The starting design is a 119-residue nanobody that sits against UPF0738 protein GK0828, from Bacillaceae, mainly through CDR2 and CDR3. All structures and binding outcomes are computed predictions, without experimental support. Numbering is sequential along each chain and follows no antibody scheme.

Target sequence: MNEKWIVERVEREGGRLWLYVNDAPVPLARVTPKRHMLVDSDALAFAYILETDDRFLYVMIPKPWWPELKAALDAKEPVWLRCGERTLELEQFHDELSYLLENIRGNANYGEALEQAVQDVFFEQ

Starting design: EVQLVESGGGLVQPGGSLTLSCAASGFTFSLYEMAWYRQAPGKKRELVAGINKKSRTLYMDSVKGRFTISRDNAKNSVYLQMNSLRAEDTAVYYCATDLPIGKDLKDVWGQGTLVTVSS

Folding the sequences together gives this model.
Amino acid sequence: MNEKWIVERVEREGGRLWLYVNDAPVPLARVTPKRHMLVDSDALAFAYILETDDRFLYVMIPKPWWPELKAALDAKEPVWLRCGERTLELEQFHDELSYLLENIRGNANYGEALEQAVQDVFFEQ
Amino acid sequence: EVQLVESGGGLVQPGGSLTLSCAASGFTFSLYEMAWYRQAPGKKRELVAGINKKSRTLYMDSVKGRFTISRDNAKNSVYLQMNSLRAEDTAVYYCATDLPIGKDLKDVWGQGTLVTVSS
Repeated sequence: MNEKWIVERVEREGGRLWLYVNDAPVPLARVTPKRHMLVDSDALAFAYILETDDRFLYVMIPKPWWPELKAALDAKEPVWLRCGERTLELEQFHDELSYLLENIRGNANYGEALEQAVQDVFFEQ
Repeated sequence: EVQLVESGGGLVQPGGSLTLSCAASGFTFSLYEMAWYRQAPGKKRELVAGINKKSRTLYMDSVKGRFTISRDNAKNSVYLQMNSLRAEDTAVYYCATDLPIGKDLKDVWGQGTLVTVSS
């Protein structure tokens, strides 16, 4: 099945938003950011797509971290993935997140829970 | 419409063989990993075998050497060859993938095909 890497910790440091994942269950292979985001409406998580030679991987950002995403979006901070000593910029993250948030807003196809969570975190004053 | 349709289940004696098939439609089949899961009565659904877009495979330990997953991208189909079947293999077998539907990442399941291993 497609591999999902769950973000376990988030940190804003050095003008960057850092997303931490611990155990990569896939052996080391070159990972390419696909510059594309999805949502998982059942899990209430955003997914950033990575690709290896032969599979997609998803960096899953569950709702508890969304306030930090909002803060980084507002501050225009680049988003970086960290796993041990390795780092990777998640290119186009803000553009993809912004588009996704507007696509969810007011769209019943995503379900009420996702719509409400997005409204509460990203569009509440 | 995304669909996964399993077939090939049935009643077989211990030590026998079955081939399960899963026909996929409504998405670009060659781009996605496919898997077989199974669920015995009263148990959790468990991963049996997976195959990625480059046809690399993985198996749960109890089926290694007995089951073979394969895919045919020209026919949009994935297969599970089950040999040396045991009573413990009795379950409903499901074909599955996860893929985007619009911007929503969804798990897609077939309806399942029943395999009964009984003497």

In CDR2, Asn52, Lys53, Lys54 and Arg56 face an acidic patch formed by target Glu51, Asp53 and Asp54. In CDR3, Lys103 and Leu105 pair with the backbone of target Val39, Pro100 rests on target Leu38, and Asp104 and Lys106 hydrogen-bond to target Ser41. CDR1 places Tyr32 against target Phe56 and Glu33 against target Asn2 and Arg55. This design is the first running best, and each candidate is made from the running best and compared with it.

## Candidate 1: Lys103Gly

If we introduce Lys103Gly, the prediction is much looser binding. Lys103 lies against target Tyr99, Leu100 and Tyr110, whereas the glycine variant cannot be placed reliably on the target. Glycine removes that packing and probably makes the backbone pairing with target Val39 harder to hold. Lys103 stays.

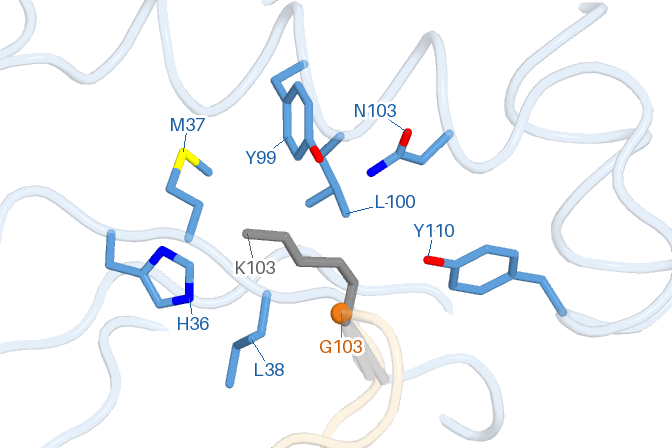
Lys103Gly is shown with the old side chain in gray, the new residue in orange and target residues, including Tyr99, Leu100 and Tyr110, in blue. Each close-up shows one of several predicted models, with close polar atoms joined by dashes; the description keeps to bonds found in a majority of the models.

## Candidate 2: Asn52Thr

Asn52Thr is flagged as much tighter than the running best in predicted binding. Threonine preserves the hydrogen bond and packing with target Asp54 and adds contact with target Arg55. Nearby, binder Arg56 gains a salt bridge to target Asp53, while binder Lys54 loses its hydrogen bond to that residue's backbone. A compact, branched side chain with a hydroxyl may fit this loop more closely. Asn52Thr is carried forward.

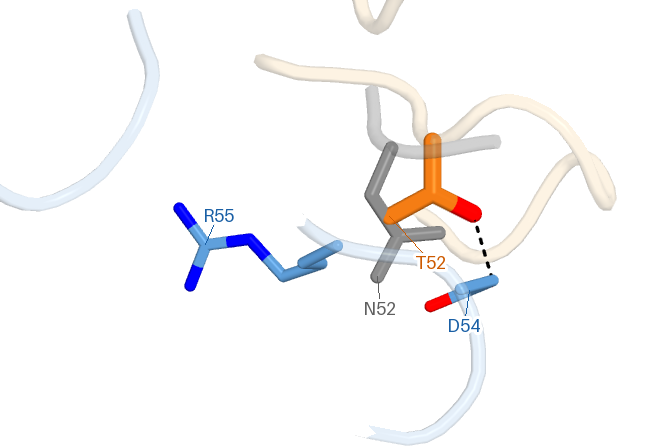
Asn52Thr is shown beside target Asp54 and Arg55.

## Candidate 3: Pro100Asp

In the case of Pro100Asp, predicted binding suffers greatly. Proline rests on target Leu38, and with aspartate no dependable binding arrangement emerges. The likely costs are a charge against a hydrophobic side chain and the loss of a ring that stiffens CDR3. Pro100 is retained.

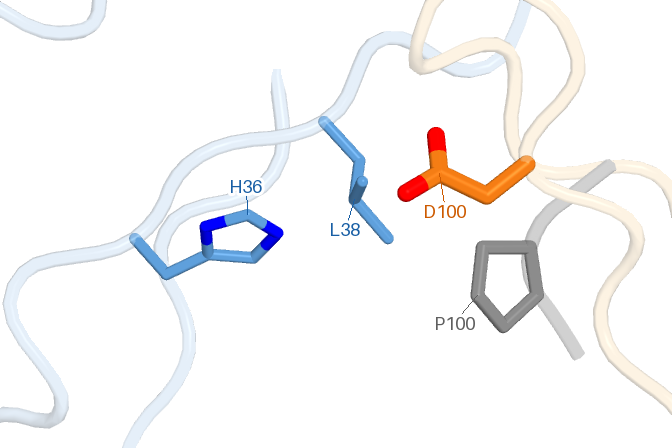
Pro100Asp is shown with target His36 and Leu38.

## Candidate 4: Asp104Ser

The expectation is that Asp104Ser greatly weakens binding. Although close to the like charge of target Asp40, Asp104 hydrogen-bonds to the side chain and backbone of target Ser41 and leans on target Tyr110. Serine makes no lasting contact, perhaps because it is too short. The binder also shifts, losing interactions that include the bond from its Thr52 to target Asp54. Asp104 stays.

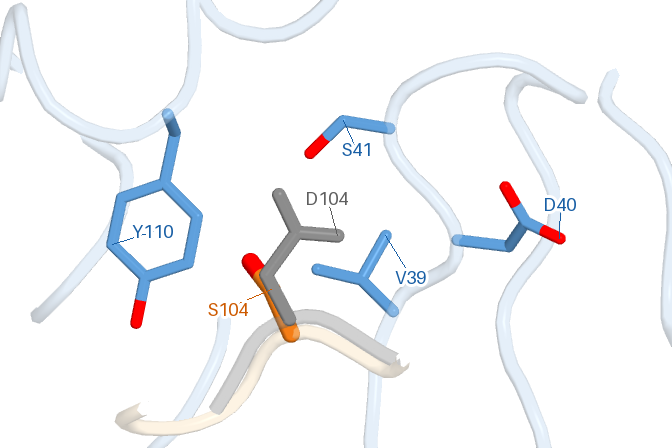
Asp104Ser is shown with target Val39, Asp40, Ser41 and Tyr110.

## Candidate 5: Thr52Lys

In essence, Thr52Lys pushes predicted binding sharply downward. Lysine still touches target Asp54 and Arg55, but it gives up the hydrogen bond to the former and brings a positive charge close to the latter. These costs apparently outweigh contacts gained elsewhere, such as binder Tyr32 against target Phe56. Thr52 is retained.

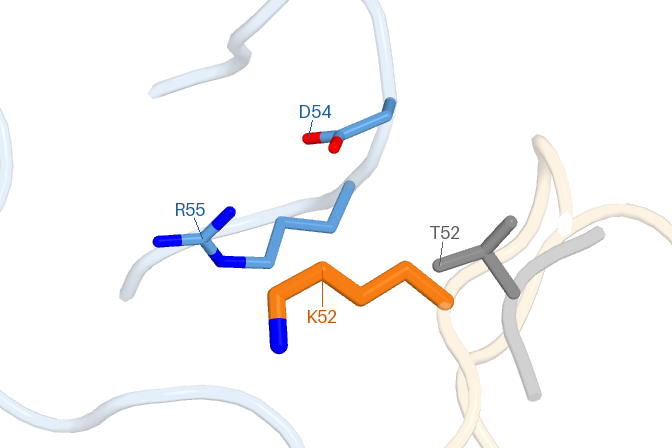
Thr52Lys is shown beside target Asp54 and Arg55.

## Candidate 6: Glu33Asp and Lys53Gln

If we introduce Glu33Asp and Lys53Gln, modelled binding is much looser. The shorter Asp33 stays against target Asn2 but lacks the salt bridge to target Arg55. The neutral Gln53 touches target Asp54 and Arg55 but cannot replace the salt bridge to target Glu51. Binder Thr52 also loses its hydrogen bond to target Asp54. Either mutation could be responsible, and neither is kept.

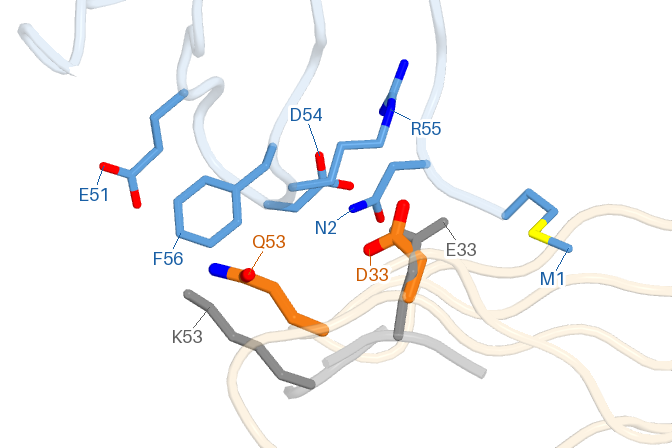
Glu33Asp and Lys53Gln are shown with target residues including Asn2, Glu51, Asp54 and Arg55.

## Candidate 7: Leu31Met

Leu31Met is flagged as probably indistinguishable from the running best in computed binding. Leucine and methionine both only graze target Phe56, which suggests that this hydrophobic exchange is too peripheral to matter. Leu31 stays.

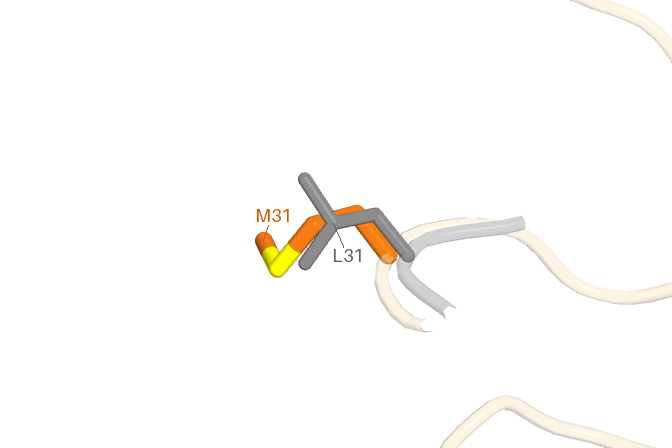
Leu31Met is shown with no target residue close enough to be drawn.

## Candidate 8: Arg56Thr

As for Arg56Thr, predicted binding is essentially unaffected. Arginine forms salt bridges with target Asp53 and Asp54, while threonine scarcely reaches the latter. The contacts do not explain this tolerance, although salt bridges often yield little once the cost of shedding water is paid. The running best keeps Arg56.

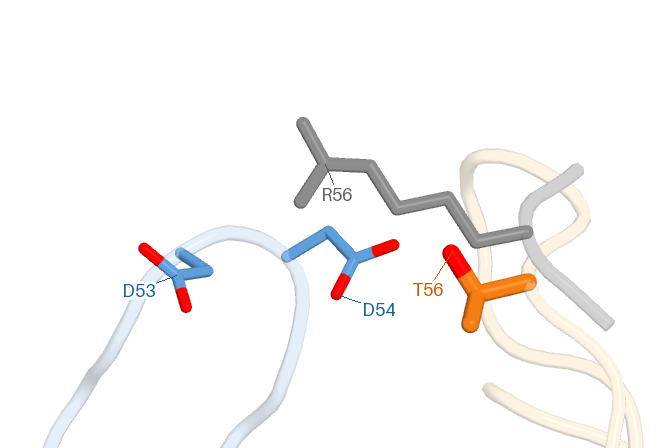
Arg56Thr is shown beside target Asp53 and Asp54.

## Candidate 9: Thr52Arg and Asp104Ser

Together, Thr52Arg and Asp104Ser are expected to weaken binding greatly. The binder adopts a different orientation, in which Arg52 leaves target Asp54 for target His36, Met37, Glu96 and Tyr99. Ser104 again has no stable partner in place of target Ser41. Asp104Ser is already very damaging alone, so the arginine's own effect is unclear, beyond offering no rescue. Neither mutation is kept.

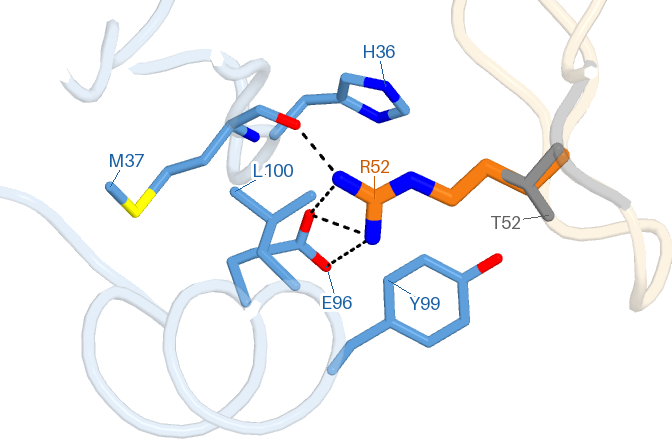
Thr52Arg is shown with the old binder laid onto the new pose, near target His36, Met37, Glu96, Tyr99 and Leu100.

## Candidate 10: Lys53Asn and Arg56His

Overall, Lys53Asn and Arg56His push computed binding downward. Asn53 loses the salt bridge to target Glu51 and only brushes target Asp54 and Arg55. His56 hydrogen-bonds to target Asp54 in place of arginine's salt bridges. Since binder position 56 tolerates threonine, position 53 is the likelier cause, though the pair does not isolate it. Both mutations are set aside.

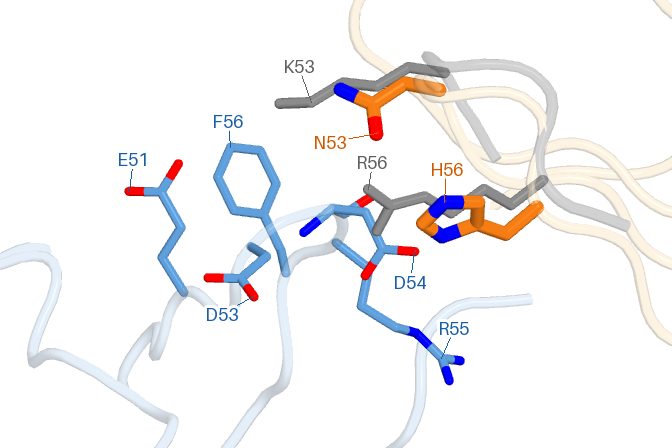
Lys53Asn and Arg56His are shown with target residues including Glu51, Asp53, Asp54 and Arg55.

## Candidate 11: Glu33Thr and Lys103Arg

If we introduce Glu33Thr and Lys103Arg, the prediction is tighter binding. Thr33 exchanges contacts with target Asn2 and Arg55 for packing against target Met1 and a hydrogen bond to target Glu3. Arg103 keeps the pairing with target Val39 and leaves target Tyr110, reaching target His36, the backbone of target Met37 and, through a salt bridge, target Glu96. Binder Tyr37 and Asp98 lose contact with target Met1. The credit cannot be divided, and both mutations are carried forward.

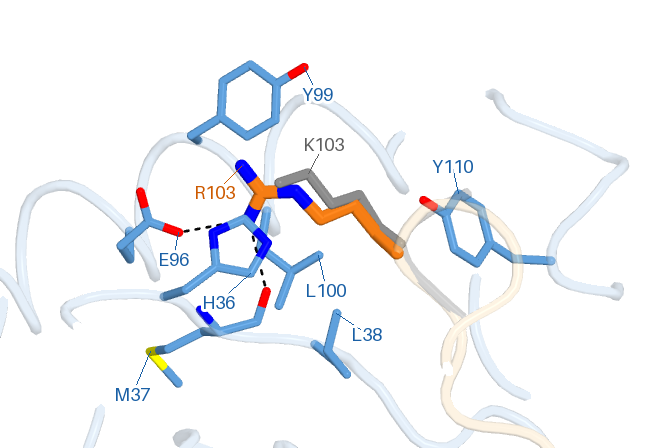
Lys103Arg is shown with target residues including His36, Met37, Glu96, Tyr99 and Leu100.

## Candidate 12: Thr52Asp

Thr52Asp is flagged as much looser than the running best in predicted binding. Threonine hydrogen-bonds to target Asp54, whereas the aspartate variant has no trustworthy placement. Replacing a hydrogen-bond donor with a carboxylate plausibly causes repulsion from this acidic loop. Thr52 stays.

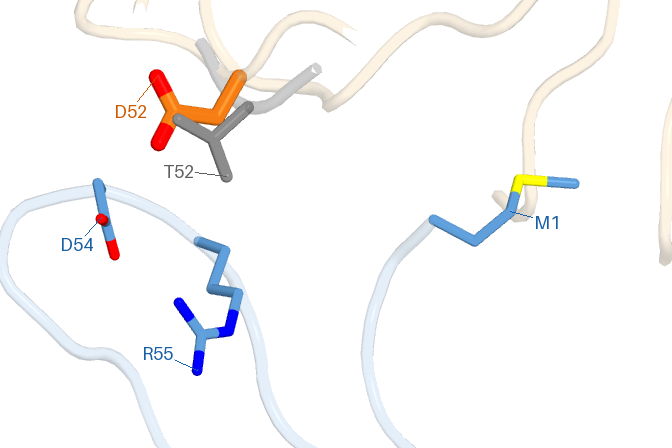
Thr52Asp is shown with target Met1, Asp54 and Arg55.

## Candidate 13: Tyr32Met

In the case of Tyr32Met, modelled binding suffers. Tyrosine lies against target Phe56, while methionine makes only glancing contact with target Asn2. Binder Leu105 also loses contact with target Met60. A flat aromatic ring probably complements the phenylalanine better than a flexible chain does. Tyr32 is retained.

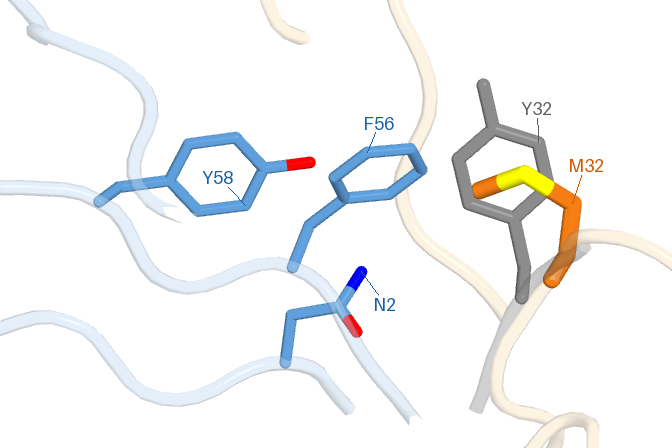
Tyr32Met is shown with target Asn2, Phe56 and Tyr58.

## Candidate 14: Lys53Arg

The expectation is that Lys53Arg strengthens binding. Arginine keeps lysine's salt bridge to target Glu51 and its backbone pairing with target Asp54, so its own contacts do not explain the gain. The benefit may come through binder Lys54, which trades a hydrogen bond to the backbone of target Asp53 for a salt bridge with that residue and a backbone hydrogen bond to target Asp54. Lys53Arg is carried forward.

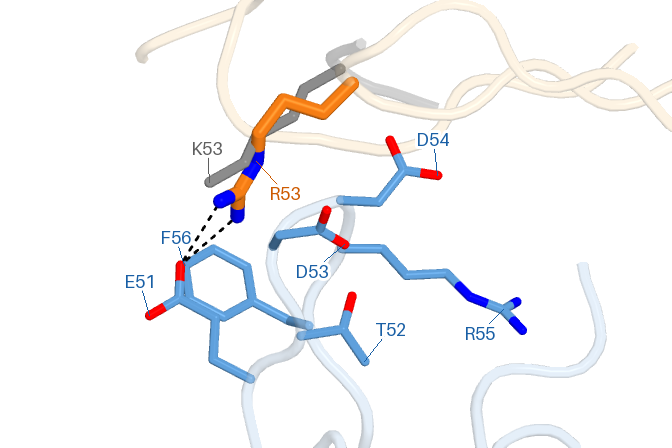
Lys53Arg is shown against the target segment from Glu51 to Phe56.

## Candidate 15: Arg103Asn

In essence, Arg103Asn moves predicted binding in neither direction. Asparagine gives up the bonds to target Met37 and Glu96 but retains the pairing with target Val39 and the contact with target Leu100. It also hydrogen-bonds to the target's own Asn103 and Tyr110, which may compensate. The running best keeps Arg103.

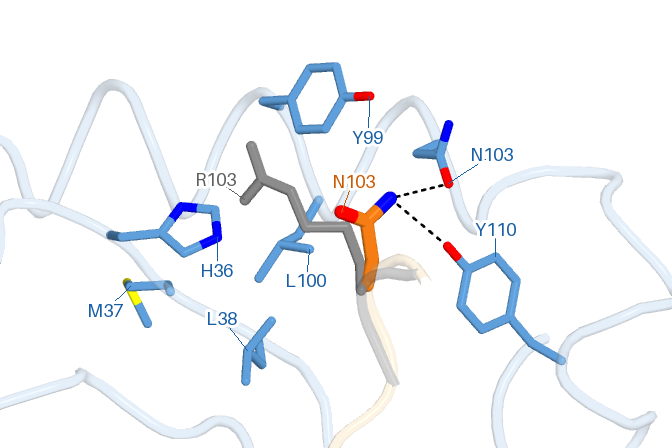
Binder mutation Arg103Asn is shown with target residues including Tyr99, Leu100, Asn103 and Tyr110.

## Candidate 16: Leu58Glu

If we introduce Leu58Glu, computed binding holds about steady. Both side chains touch target Met1 from CDR2. Glutamate can presumably supply this contact through its methylene groups while leaving its charge in water. Leu58 stays.

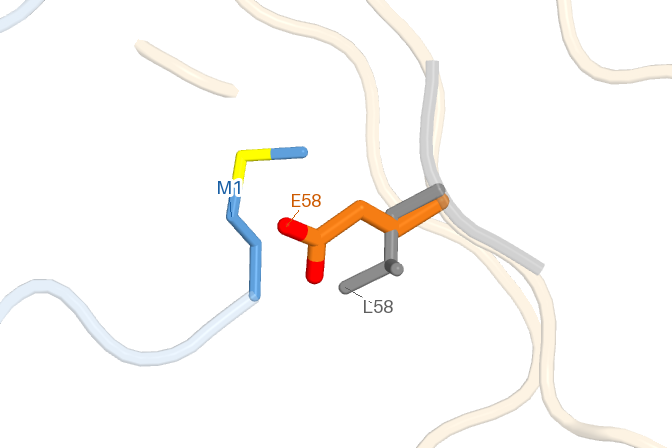
Leu58Glu is shown beside target Met1.

## Candidate 17: Met34Asp and Arg53Leu

The pair Met34Asp and Arg53Leu is flagged as much looser than the running best in predicted binding. Leu53 loses the salt bridge to target Glu51 and the backbone pairing with target Asp54. Met34 has no persistent target contact, and Asp34 only skims target Met1. This position usually points into a nanobody's core, where a charge could disturb CDR1. The binder shifts, parting its Tyr32 from target Phe56 and its Thr33 from target Glu3. Both mutations may contribute, and neither is kept.

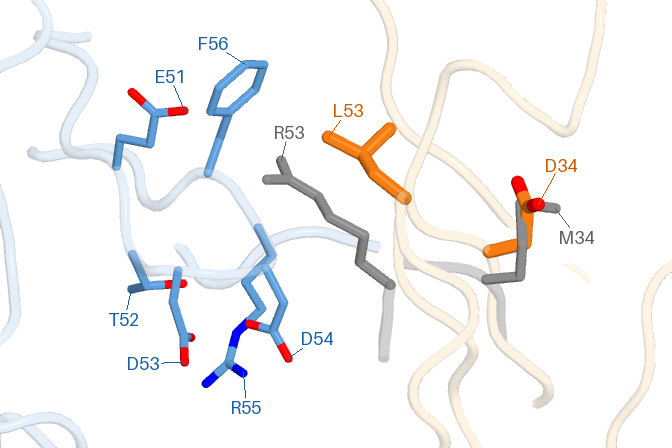
Arg53Leu and Met34Asp are shown with the target segment from Glu51 to Phe56.

## Final design and target preferences

The best design overall is candidate 14, which carries Glu33Thr, Asn52Thr, Lys53Arg and Lys103Arg. Its interface is modelled with confidence, and its predicted binding is far better than that of the start.

Final design: EVQLVESGGGLVQPGGSLTLSCAASGFTFSLYTMAWYRQAPGKKRELVAGITRKSRTLYMDSVKGRFTISRDNAKNSVYLQMNSLRAEDTAVYYCATDLPIGRDLKDVWGQGTLVTVSS

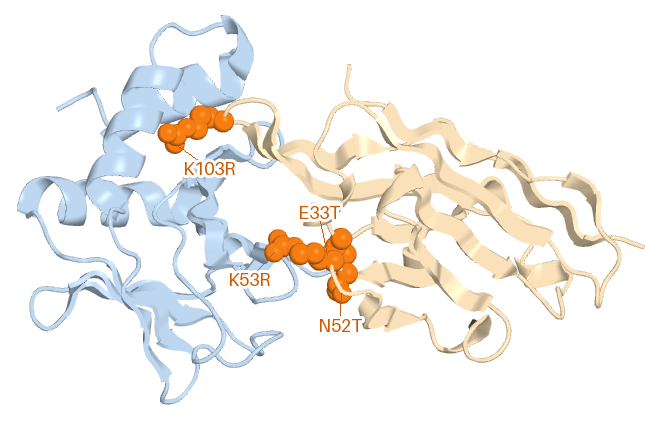
The whole final complex is shown with the target in pale blue, the binder in pale orange and side chains that differ from the start as orange spheres.

The predictions favor a CDR3 that pairs with the backbone of target Val39, covers target Leu38 with binder Pro100 and Leu105, and engages target Ser41 through binder Asp104. Binder position 103 appears to need a side chain that reaches the helical surface around target Leu100, but not necessarily a charge, since asparagine serves about as well as arginine.

Against the target's acidic loop, the predictions favor a small, neutral hydrogen-bond donor at binder position 52, with threonine well ahead of asparagine. At position 53 they favor a positive side chain, preferably arginine, facing target Glu51. In CDR1 they favor an aromatic residue at position 32, while Thr33 is supported only in combination with Arg103. Binder positions 31, 56 and 58 tolerate the single substitutions examined.

The changes to avoid in the binder are glycine at 103, aspartate at 100, serine at 104, methionine at 32 and a charge of either sign at 52. Neutral residues at 53 and aspartate at 33 or 34 also appear unfavorable in the predictions, although that evidence comes only from paired mutations.